Client: The site on this Thiotrichales glyoxalase features an aspartate on a helix, hydrogen-bonded by the heavy chain of my antibody Fv. Here are the sequences.

Target: MLETLKKPGRFCWNGLVTHDVDGAKQFYSELFGWQMEDTVCGEMSLTILSVDGDEIGDIMKMPEDVGETPSMWGGYVTVEDVDLSAARAVKMGGAICVPAQDIPDCGRFCVIKDPQGAMLSLFSHSK

Starting design: VH: QVQLVQSGAEVKKPGASVKVSCKASGYINHLQPIHWVRQAPGQRPEWMGWIIPLDGRTKYSQKFQDRVNLTRDTSASTVFMELINLRFEDTAIYYCIRSTGDNPWGQGTLVTVSS VL: EIVLTQSPLSLPVTLGQPASISCRSSQDLRNSDGENILNWFQQRPGQSPRRLIYKGSNRVSGVPDRFSGSGSGTDFTLRISRVEAEDIGVYYCMQHIQVPLTFGQGTRLEIK

Here is the predicted structure of the unmutated complex.
């Protein structure tokens, strides 16, 4: 991840959850020329997205058992401290959707909802 | 590595309600639902419904939809299954599960309905 | 609703011998990518179920290699190449391609 994306307040990552991973890979590789690298984390398949060697996001398969949930992109914003930012978001009228938790060897994240109902992921990088 | 840890065993009278908690520890794929199933003695597990930790959406089995309520803590690390108007045939072990992962089942919560 | 039918329902085996358990689905369990959305679980006496096999044939990390899954679509098999004493319990197949999640009747494996 580029050092400039680790600065607080910047979008650092983008995740797509989709019902059709192969279709999405073809669409975005043709549209933007993104590089695609398939990988597996446990039993979960991921496609890492890159531009000029810089990783920008991933594509994941929508879980089978949730049915008709729309395919959707989600953004991650870098913050210094996910726990403090989440607490402040609540004080400002937002809500917590996913509580702050560690991603091993990577950092810490949560998912908030703004007062208008939009979701956003917050991420802090490990030192 | 996710572990699902449930609340302890309960003894209830017919007509009462029970609320079982399920706390996830470790990394959670917030897009996957947490399912609830029950297993009566000597029987196969039976699906009751699911809740998505991310936004609290639920889906219920037709059999239970009038008596089961699935909720979550605002922190989204804990989900709850409430079953109302308990009957003797509701005696079972209740599990929270995920359909994927290395340890997808909670340890189970025995609910005994007895007069 | 998808019905899963297991056979046999009772399976006495001799230690060190193989065992096979069949699971038949009323509907094709393949998703749009051709993956079989079927798990095999082991439930030892007094314990919660433990997942052995996912997607029909993939062994979960930490599960002994004597366990294997095969089959596709509507017919699936769990095989234990050499039964050990700790393998006693009830085995279930489960589908999660759609809700309600459904389980087979269970196969009780016992050492004779």
């Amino acid at each position: 991840m580029l050092e400039t994306l680790k600065k607080p307040g910047r979008f650092c990552w983008n995740g797509l959850v989709t019902h059709d991973v192969d279709g999405a890979k073809q669409f975005y590789s043709e549209l933007f020329g993104w590089q695609m690298e398939d990988t597996v984390c446990g039993e979960m398949s991921l496609t890492i997205l890159s531009v000029d060697g810089d990783e920008i996001g991933d594509i994941m398969k929508m879980p089978e058992d949730v049915g008709e949930t729309p395919s959707m992109w989600g953004g991650y914003v870098t913050v210094e401290d996910v726990d403090l930012s989440a607490a402040r978001a609540v004080k400002m009228g937002g809500a917590i959707c996913v509580p702050a938790q560690d991603i091993p060897d990577c950092g810490r994240f949560c998912v908030i909802k703004d007062p208008q109902g939009a979701m956003l992921s917050l991420f802090s990088h490990s030192k | 590595q996710v572990q699902l840890v449930q609340s302890g065993a309960e003894v209830k009278k017919p007509g009462a309600s029970v609320k079982v908690s399920c706390k996830a520890s470790g990394y959670i794929n917030h897009l996957q639902p947490i399912h609830w199933v029950r297993q009566a003695p000597g029987q196969r597990p039976e699906w009751m419904g699911w809740i998505i930790p991310l936004d609290g959406r639920t889906k219920y089995s037709q059999k239970f939809q009038d008596r089961v309520n699935l909720t979550r803590d605002t922190s989204a690390s804990t989900v709850f299954m409430e079953l109302i108007n308990l009957r003797f045939e509701d005696t079972a072990i209740y599990y929270c599960i995920r359909s994927t992962g290395d340890n997808p089942w909670g340890q189970g919560t025995l609910v005994t309905v007895s007069s | 609703e998808i019905v899963l039918t297991q056979s046999p329902l009772s399976l006495p085996v001799t230690l060190g011998q193989p065992a096979s358990i069949s699971c038949r689905s009323s509907q094709d369990l393949r998703n749009s990518d051709g993956e079989n959305i079927l798990n095999w679980f082991q439930q030892r006496p007094g314990q919660s179920p433990r997942r052995l096999i996912y997607k029909g044939s993939n062994r979960v990390s930490g599960v002994p290699d004597r366990f294997s899954g095969s089959g596709s679509g509507t017919d699936f098999t769990l095989r234990i190449s050499r039964v050990e004493a700790e393998d006693i319990g009830v085995y279930y197949c489960m589908q999660h391609i759609q809700v309600p999640l459904t389980f087979g009747q269970g196969t009780r494996l016992e050492i004779k």

Consultant: That is target Asp65, held by heavy-chain His35, Trp50 and Ser99, numbering sequentially along each chain. All structures and binding changes here are computed, coming from a model's assessment of each variant's interface, and none is measured.

Client: What does the first round, heavy-chain T100L + light-chain N31D, do?

Consultant: It is predicted to diminish binding sharply, and the complex cannot be placed reliably. Light-chain Asn31 hydrogen-bonds to target Glu64, which an aspartate could repel. Heavy-chain Thr100 only grazes target Glu43, but its replacement may contribute. The start remains the working design.

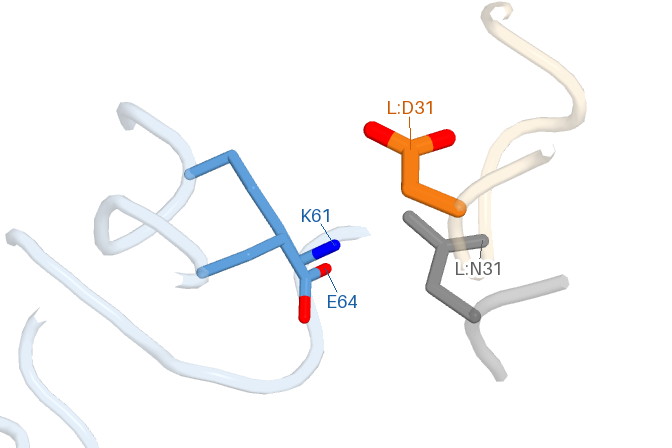
Light-chain N31D near target Lys61 and Glu64, with the old side chain gray, the new one orange and target residues blue. Here and below, any dashes link polar atoms that lie close in one sampled model; the text counts only contacts that most of the models share.

Client: And heavy-chain L54Y + light-chain I97T?

Consultant: Predicted binding is greatly diminished, with no dependable pose, so both are dropped. Heavy-chain Leu54 rests against target Val111 and Met119, where tyrosine may be too bulky. Light-chain Ile97 only brushes target Glu64, but the two effects cannot be separated.

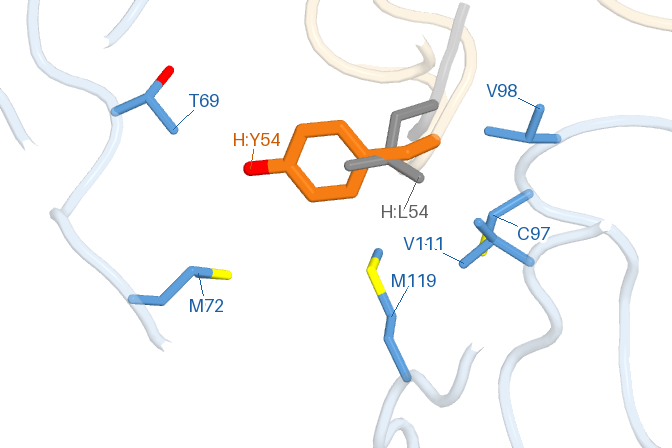
Heavy-chain L54Y near target Cys97, Val98, Val111 and Met119.

Client: What about heavy-chain H30Y + T100Q?

Consultant: This pair is predicted to boost binding and enters the working design. Tyr30 lies against target Val98 and Val111 as histidine did, and its larger ring may cover them better. Position 100 still just skims target Glu43. Neither replacement can take sole credit.

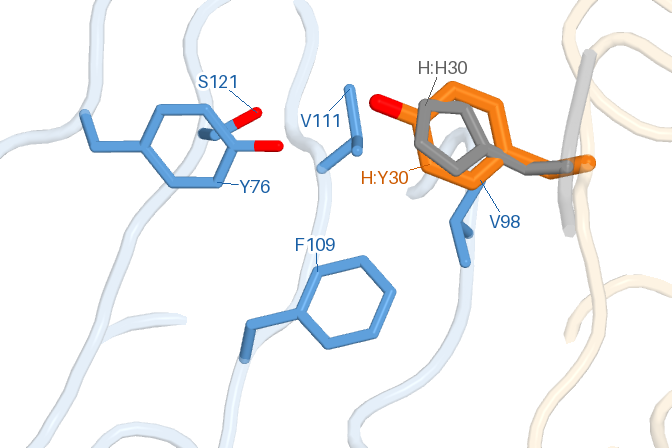
Heavy-chain H30Y among target Tyr76, Val98, Phe109 and Val111.

Client: Heavy-chain I28L + L54V + G101N + light-chain D33V?

Consultant: They are predicted to diminish binding severely and are discarded. With no trustworthy pose, only the old contacts offer clues. Valine shortens heavy-chain Leu54, asparagine might disturb the backbone hydrogen bond from heavy-chain Gly101 to target Glu43, and light-chain Asp33 gives up the charge that pairs with target Lys61.

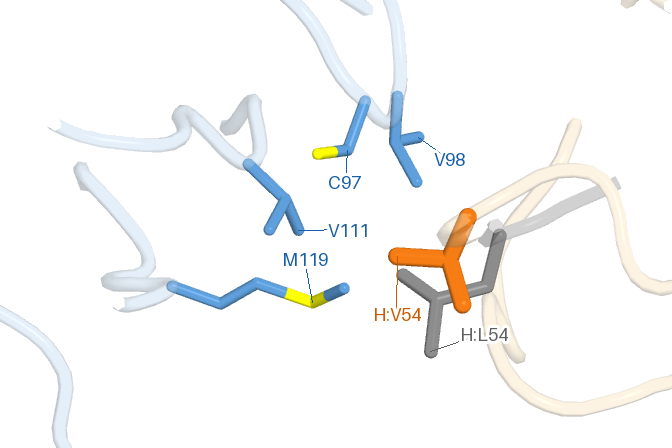
Heavy-chain L54V near target Val111 and Met119.

Client: How about heavy-chain G101N + D102S + light-chain N31R + S32A?

Consultant: Predicted binding is again much diminished and the pose uncertain, so none is kept. Besides changing heavy-chain Gly101, this removes the light-chain side chains that hydrogen-bond to target Glu64 and the backbone of target His19. Arginine might seem suited to a glutamate, but it cannot be judged amid these other changes.

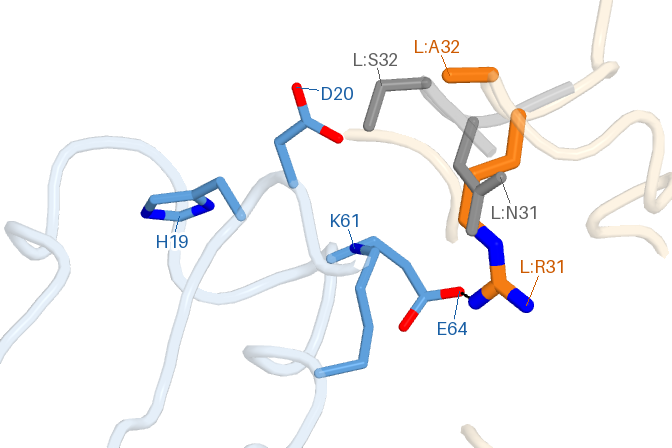
Light-chain N31R + S32A near target His19, Asp20, Lys61 and Glu64.

Client: What does light-chain D33H do alone?

Consultant: Binding is predicted to stay about level, and the working design keeps aspartate. Asp33 forms a salt bridge with target Lys61 but sits near the like charges of target Asp20 and Asp22. Histidine instead leans on target Val21 and Lys61. Losing both attraction and repulsion may roughly cancel.

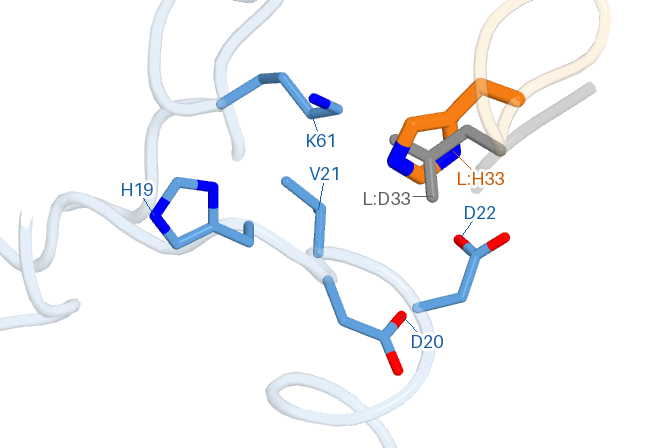
Light-chain D33H beside target Asp20, Val21, Asp22 and Lys61.

Client: And heavy-chain G26D + Y27L + D102K + light-chain V60I?

Consultant: Together they are predicted to boost binding, and all are carried forward. Heavy-chain Tyr27 touched target Phe109; leucine instead settles against target Val98 and Pro99, with a backbone hydrogen bond to Gln101. That is the clearest structural change, though it is not isolated. Heavy-chain Asp26 only grazes target Gln101, and the other two make no lasting contact.

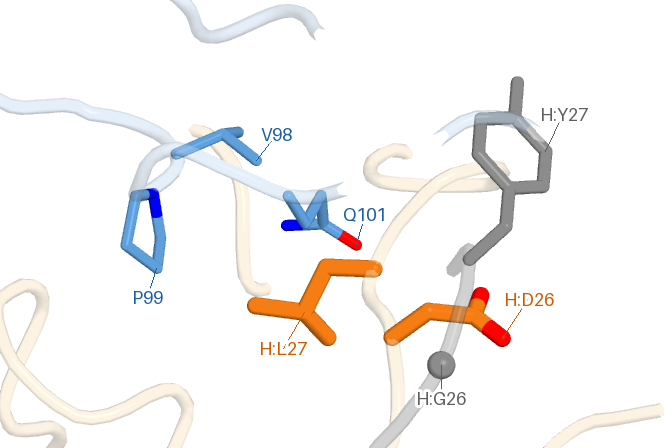
Heavy-chain Y27L + G26D near target Val98, Pro99 and Gln101, with the old binder overlaid on the new pose.

Client: Light-chain I37L?

Consultant: It is predicted to diminish binding, so isoleucine stays. Both isomers lie against target Glu64, and the contacts do not explain the difference.

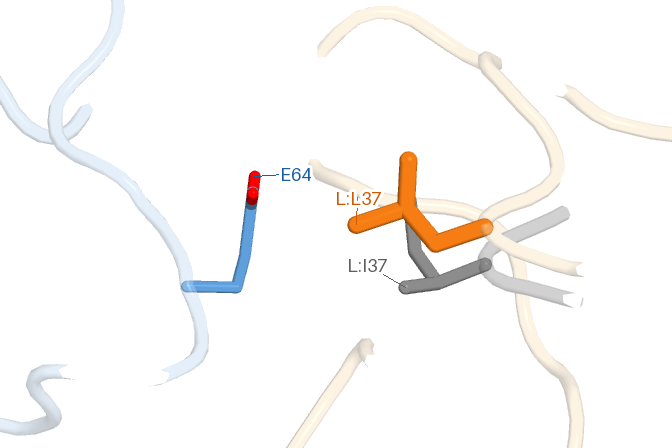
Light-chain I37L beside target Glu64.

Client: Heavy-chain D26N?

Consultant: The prediction is diminished binding, and Asp26 is retained. Either residue merely brushes target Gln101. The negative charge may matter, but no contact shows why.

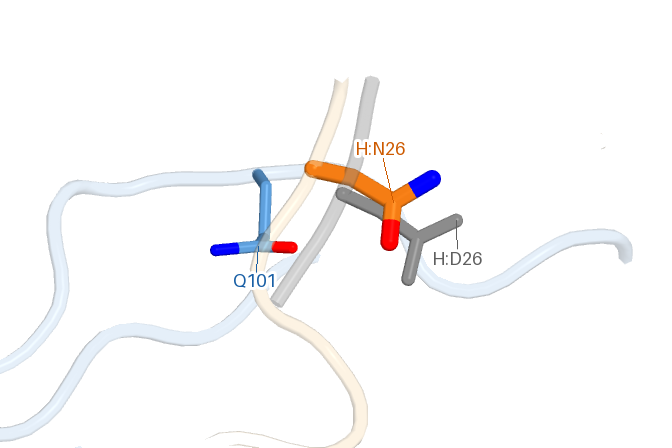
Heavy-chain D26N beside target Gln101.

Client: What about heavy-chain P53F?

Consultant: A boost in binding is predicted, and Phe53 joins the working design. Proline hardly reached target Cys97, whereas phenylalanine rests against target Pro99. Aromatic rings often pair well with proline, and that added nonpolar contact plausibly explains the gain.

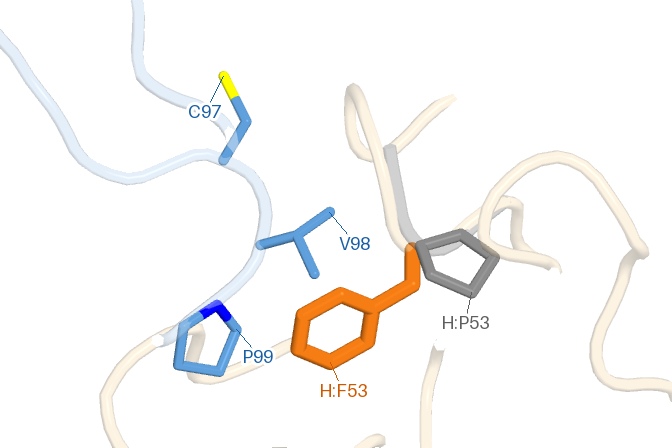
Heavy-chain P53F near target Cys97, Val98 and Pro99.

Client: And heavy-chain L31H + Q32Y + S99T + light-chain I37K?

Consultant: The set is predicted to boost binding and is adopted whole. Heavy-chain His31 keeps target Val17 and adds Met60. Heavy-chain Tyr32 covers target Met44 and Pro63, where glutamine only skimmed the proline. Light-chain Lys37 stays against target Glu64 and adds a salt bridge, while heavy-chain Tyr30 gains a hydrogen bond to target Tyr76. These gains seem to outweigh heavy-chain Thr99 losing serine's hydrogen bond to target Asp65.

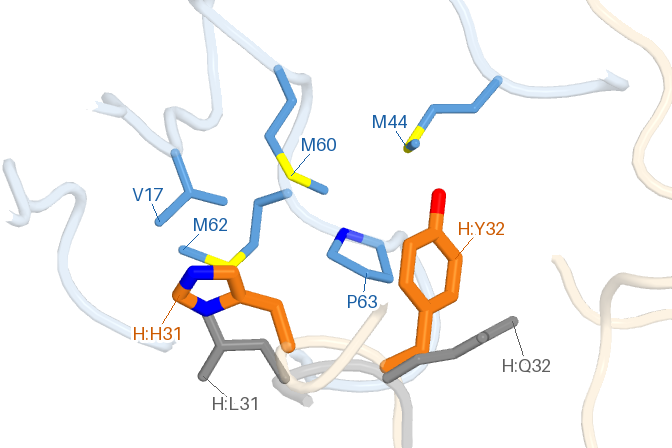
Heavy-chain L31H + Q32Y near target Val17, Met44, Met60 and Pro63.

Client: Heavy-chain L54Y + T99S + light-chain S32T + Y54G?

Consultant: These are predicted to diminish binding heavily and are not kept. Heavy-chain Tyr54 trades target Val111 for Cys97 while keeping Met119, and light-chain Gly54 has no ring to lay against target Glu43. Heavy-chain Tyr30 also loses its bond to target Tyr76. Hydrogen bonds gained from heavy-chain Ser99 to target Asp65 and from light-chain Thr32 to the target His19 backbone apparently cannot compensate.

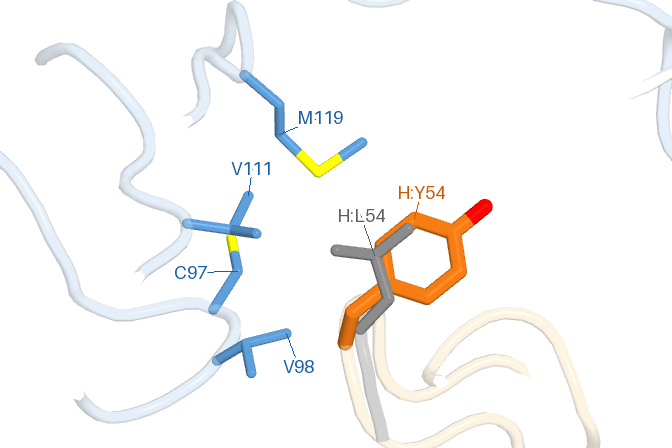
Heavy-chain L54Y near target Cys97, Val98, Val111 and Met119.

Client: What of heavy-chain D26G + L27Y + Y32E + light-chain K37I?

Consultant: Predicted binding diminishes steeply, so the working design stands. Heavy-chain Tyr27 moves to target Met44, Ile103 and Phe109, giving up leucine's contacts and the backbone bond to Gln101. Heavy-chain Glu32 loses target Met44 and scarcely reaches Pro63. Light-chain Ile37 cannot form the salt bridge to target Glu64, and the one between light-chain Arg51 and target Glu43 also goes. Any of these may contribute.

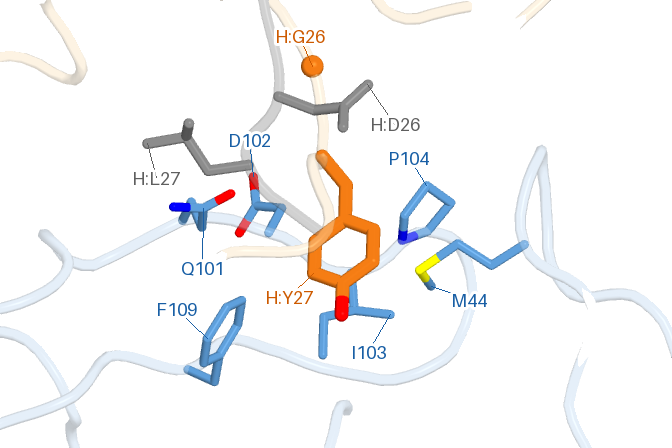
Heavy-chain L27Y + D26G near target Met44, Gln101, Ile103 and Phe109, with the old binder overlaid on the new pose.

Client: Heavy-chain D26N + L54G + T99D + light-chain Y54L?

Consultant: They are predicted to diminish binding drastically, leave no reliable pose, and are set aside. Glycine strips away heavy-chain Leu54's nonpolar side chain, and heavy-chain Asp99 would bring negative charge near target Glu43 and Asp65. Light-chain position 54 loses its ring, and D26N was already unfavorable alone.

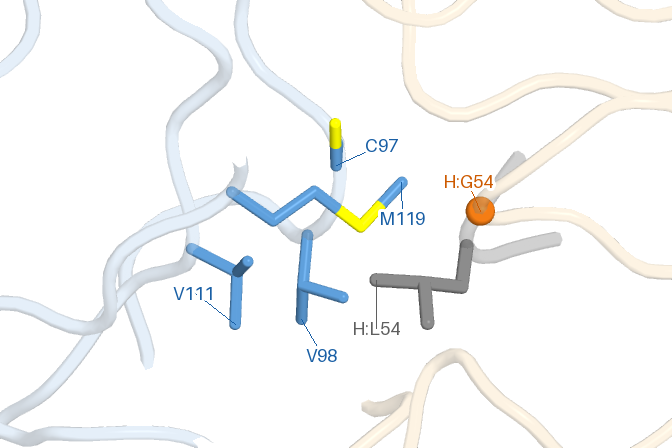
Heavy-chain L54G near target Val111 and Met119.

Client: And heavy-chain Y30S?

Consultant: It is predicted to diminish binding, so tyrosine stays. Tyr30 hydrogen-bonds to target Tyr76 and spans Val98, Phe109 and Val111, while serine only just reaches Val98. This patch appears to need a large side chain.

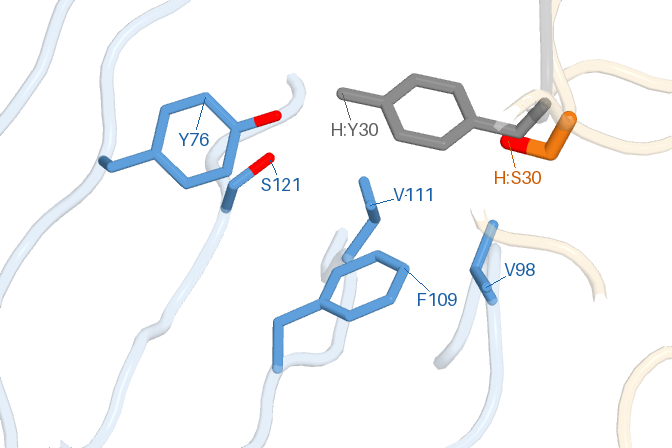
Heavy-chain Y30S among target Tyr76, Val98, Phe109 and Val111.

Client: Which design comes out best?

Consultant: The working design from round eleven. It is predicted to bind far better than the start, with a confidently modelled interface.

Final design: VH: QVQLVQSGAEVKKPGASVKVSCKASDLINYHYPIHWVRQAPGQRPEWMGWIIFLDGRTKYSQKFQDRVNLTRDTSASTVFMELINLRFEDTAIYYCIRTQGKNPWGQGTLVTVSS VL: EIVLTQSPLSLPVTLGQPASISCRSSQDLRNSDGENKLNWFQQRPGQSPRRLIYKGSNRISGVPDRFSGSGSGTDFTLRISRVEAEDIGVYYCMQHIQVPLTFGQGTRLEIK

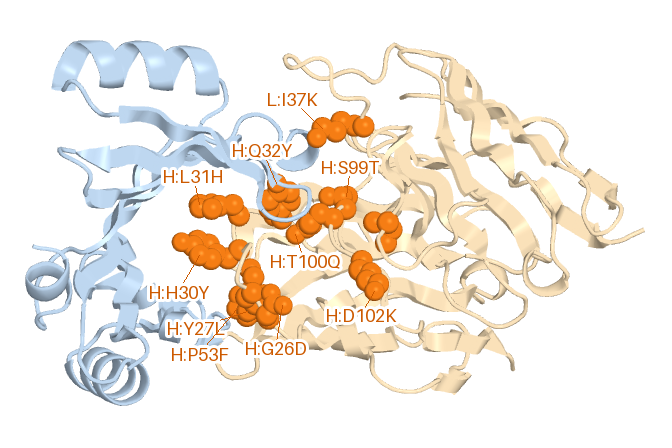
The final complex, target pale blue and binder pale orange, with side chains that differ from the start as orange spheres.

Client: So what does this target want from a binder?

Consultant: The predictions favor nonpolar and aromatic cover over its strands and Pro99. In the heavy chain, single replacements support tyrosine at 30 and phenylalanine at 53. Leu27, His31 and Tyr32 arrived in favorable groups, and Leu54 sits against target Val111 and Met119.

The acidic residues call for hydrogen-bond donors and positive charge: heavy-chain His35 and Trp50 at target Asp65, light-chain Asn31 and Lys37 at target Glu64, and light-chain Arg51 and the heavy-chain Gly101 backbone at target Glu43.

The predictions argue against serine at heavy-chain 30, asparagine at heavy-chain 26 and leucine at light-chain 37. On weaker evidence, from grouped replacements only, they discourage changing heavy-chain Leu54 or Gly101, removing light-chain Tyr54, or placing new acids beside target Glu43, Glu64 and Asp65.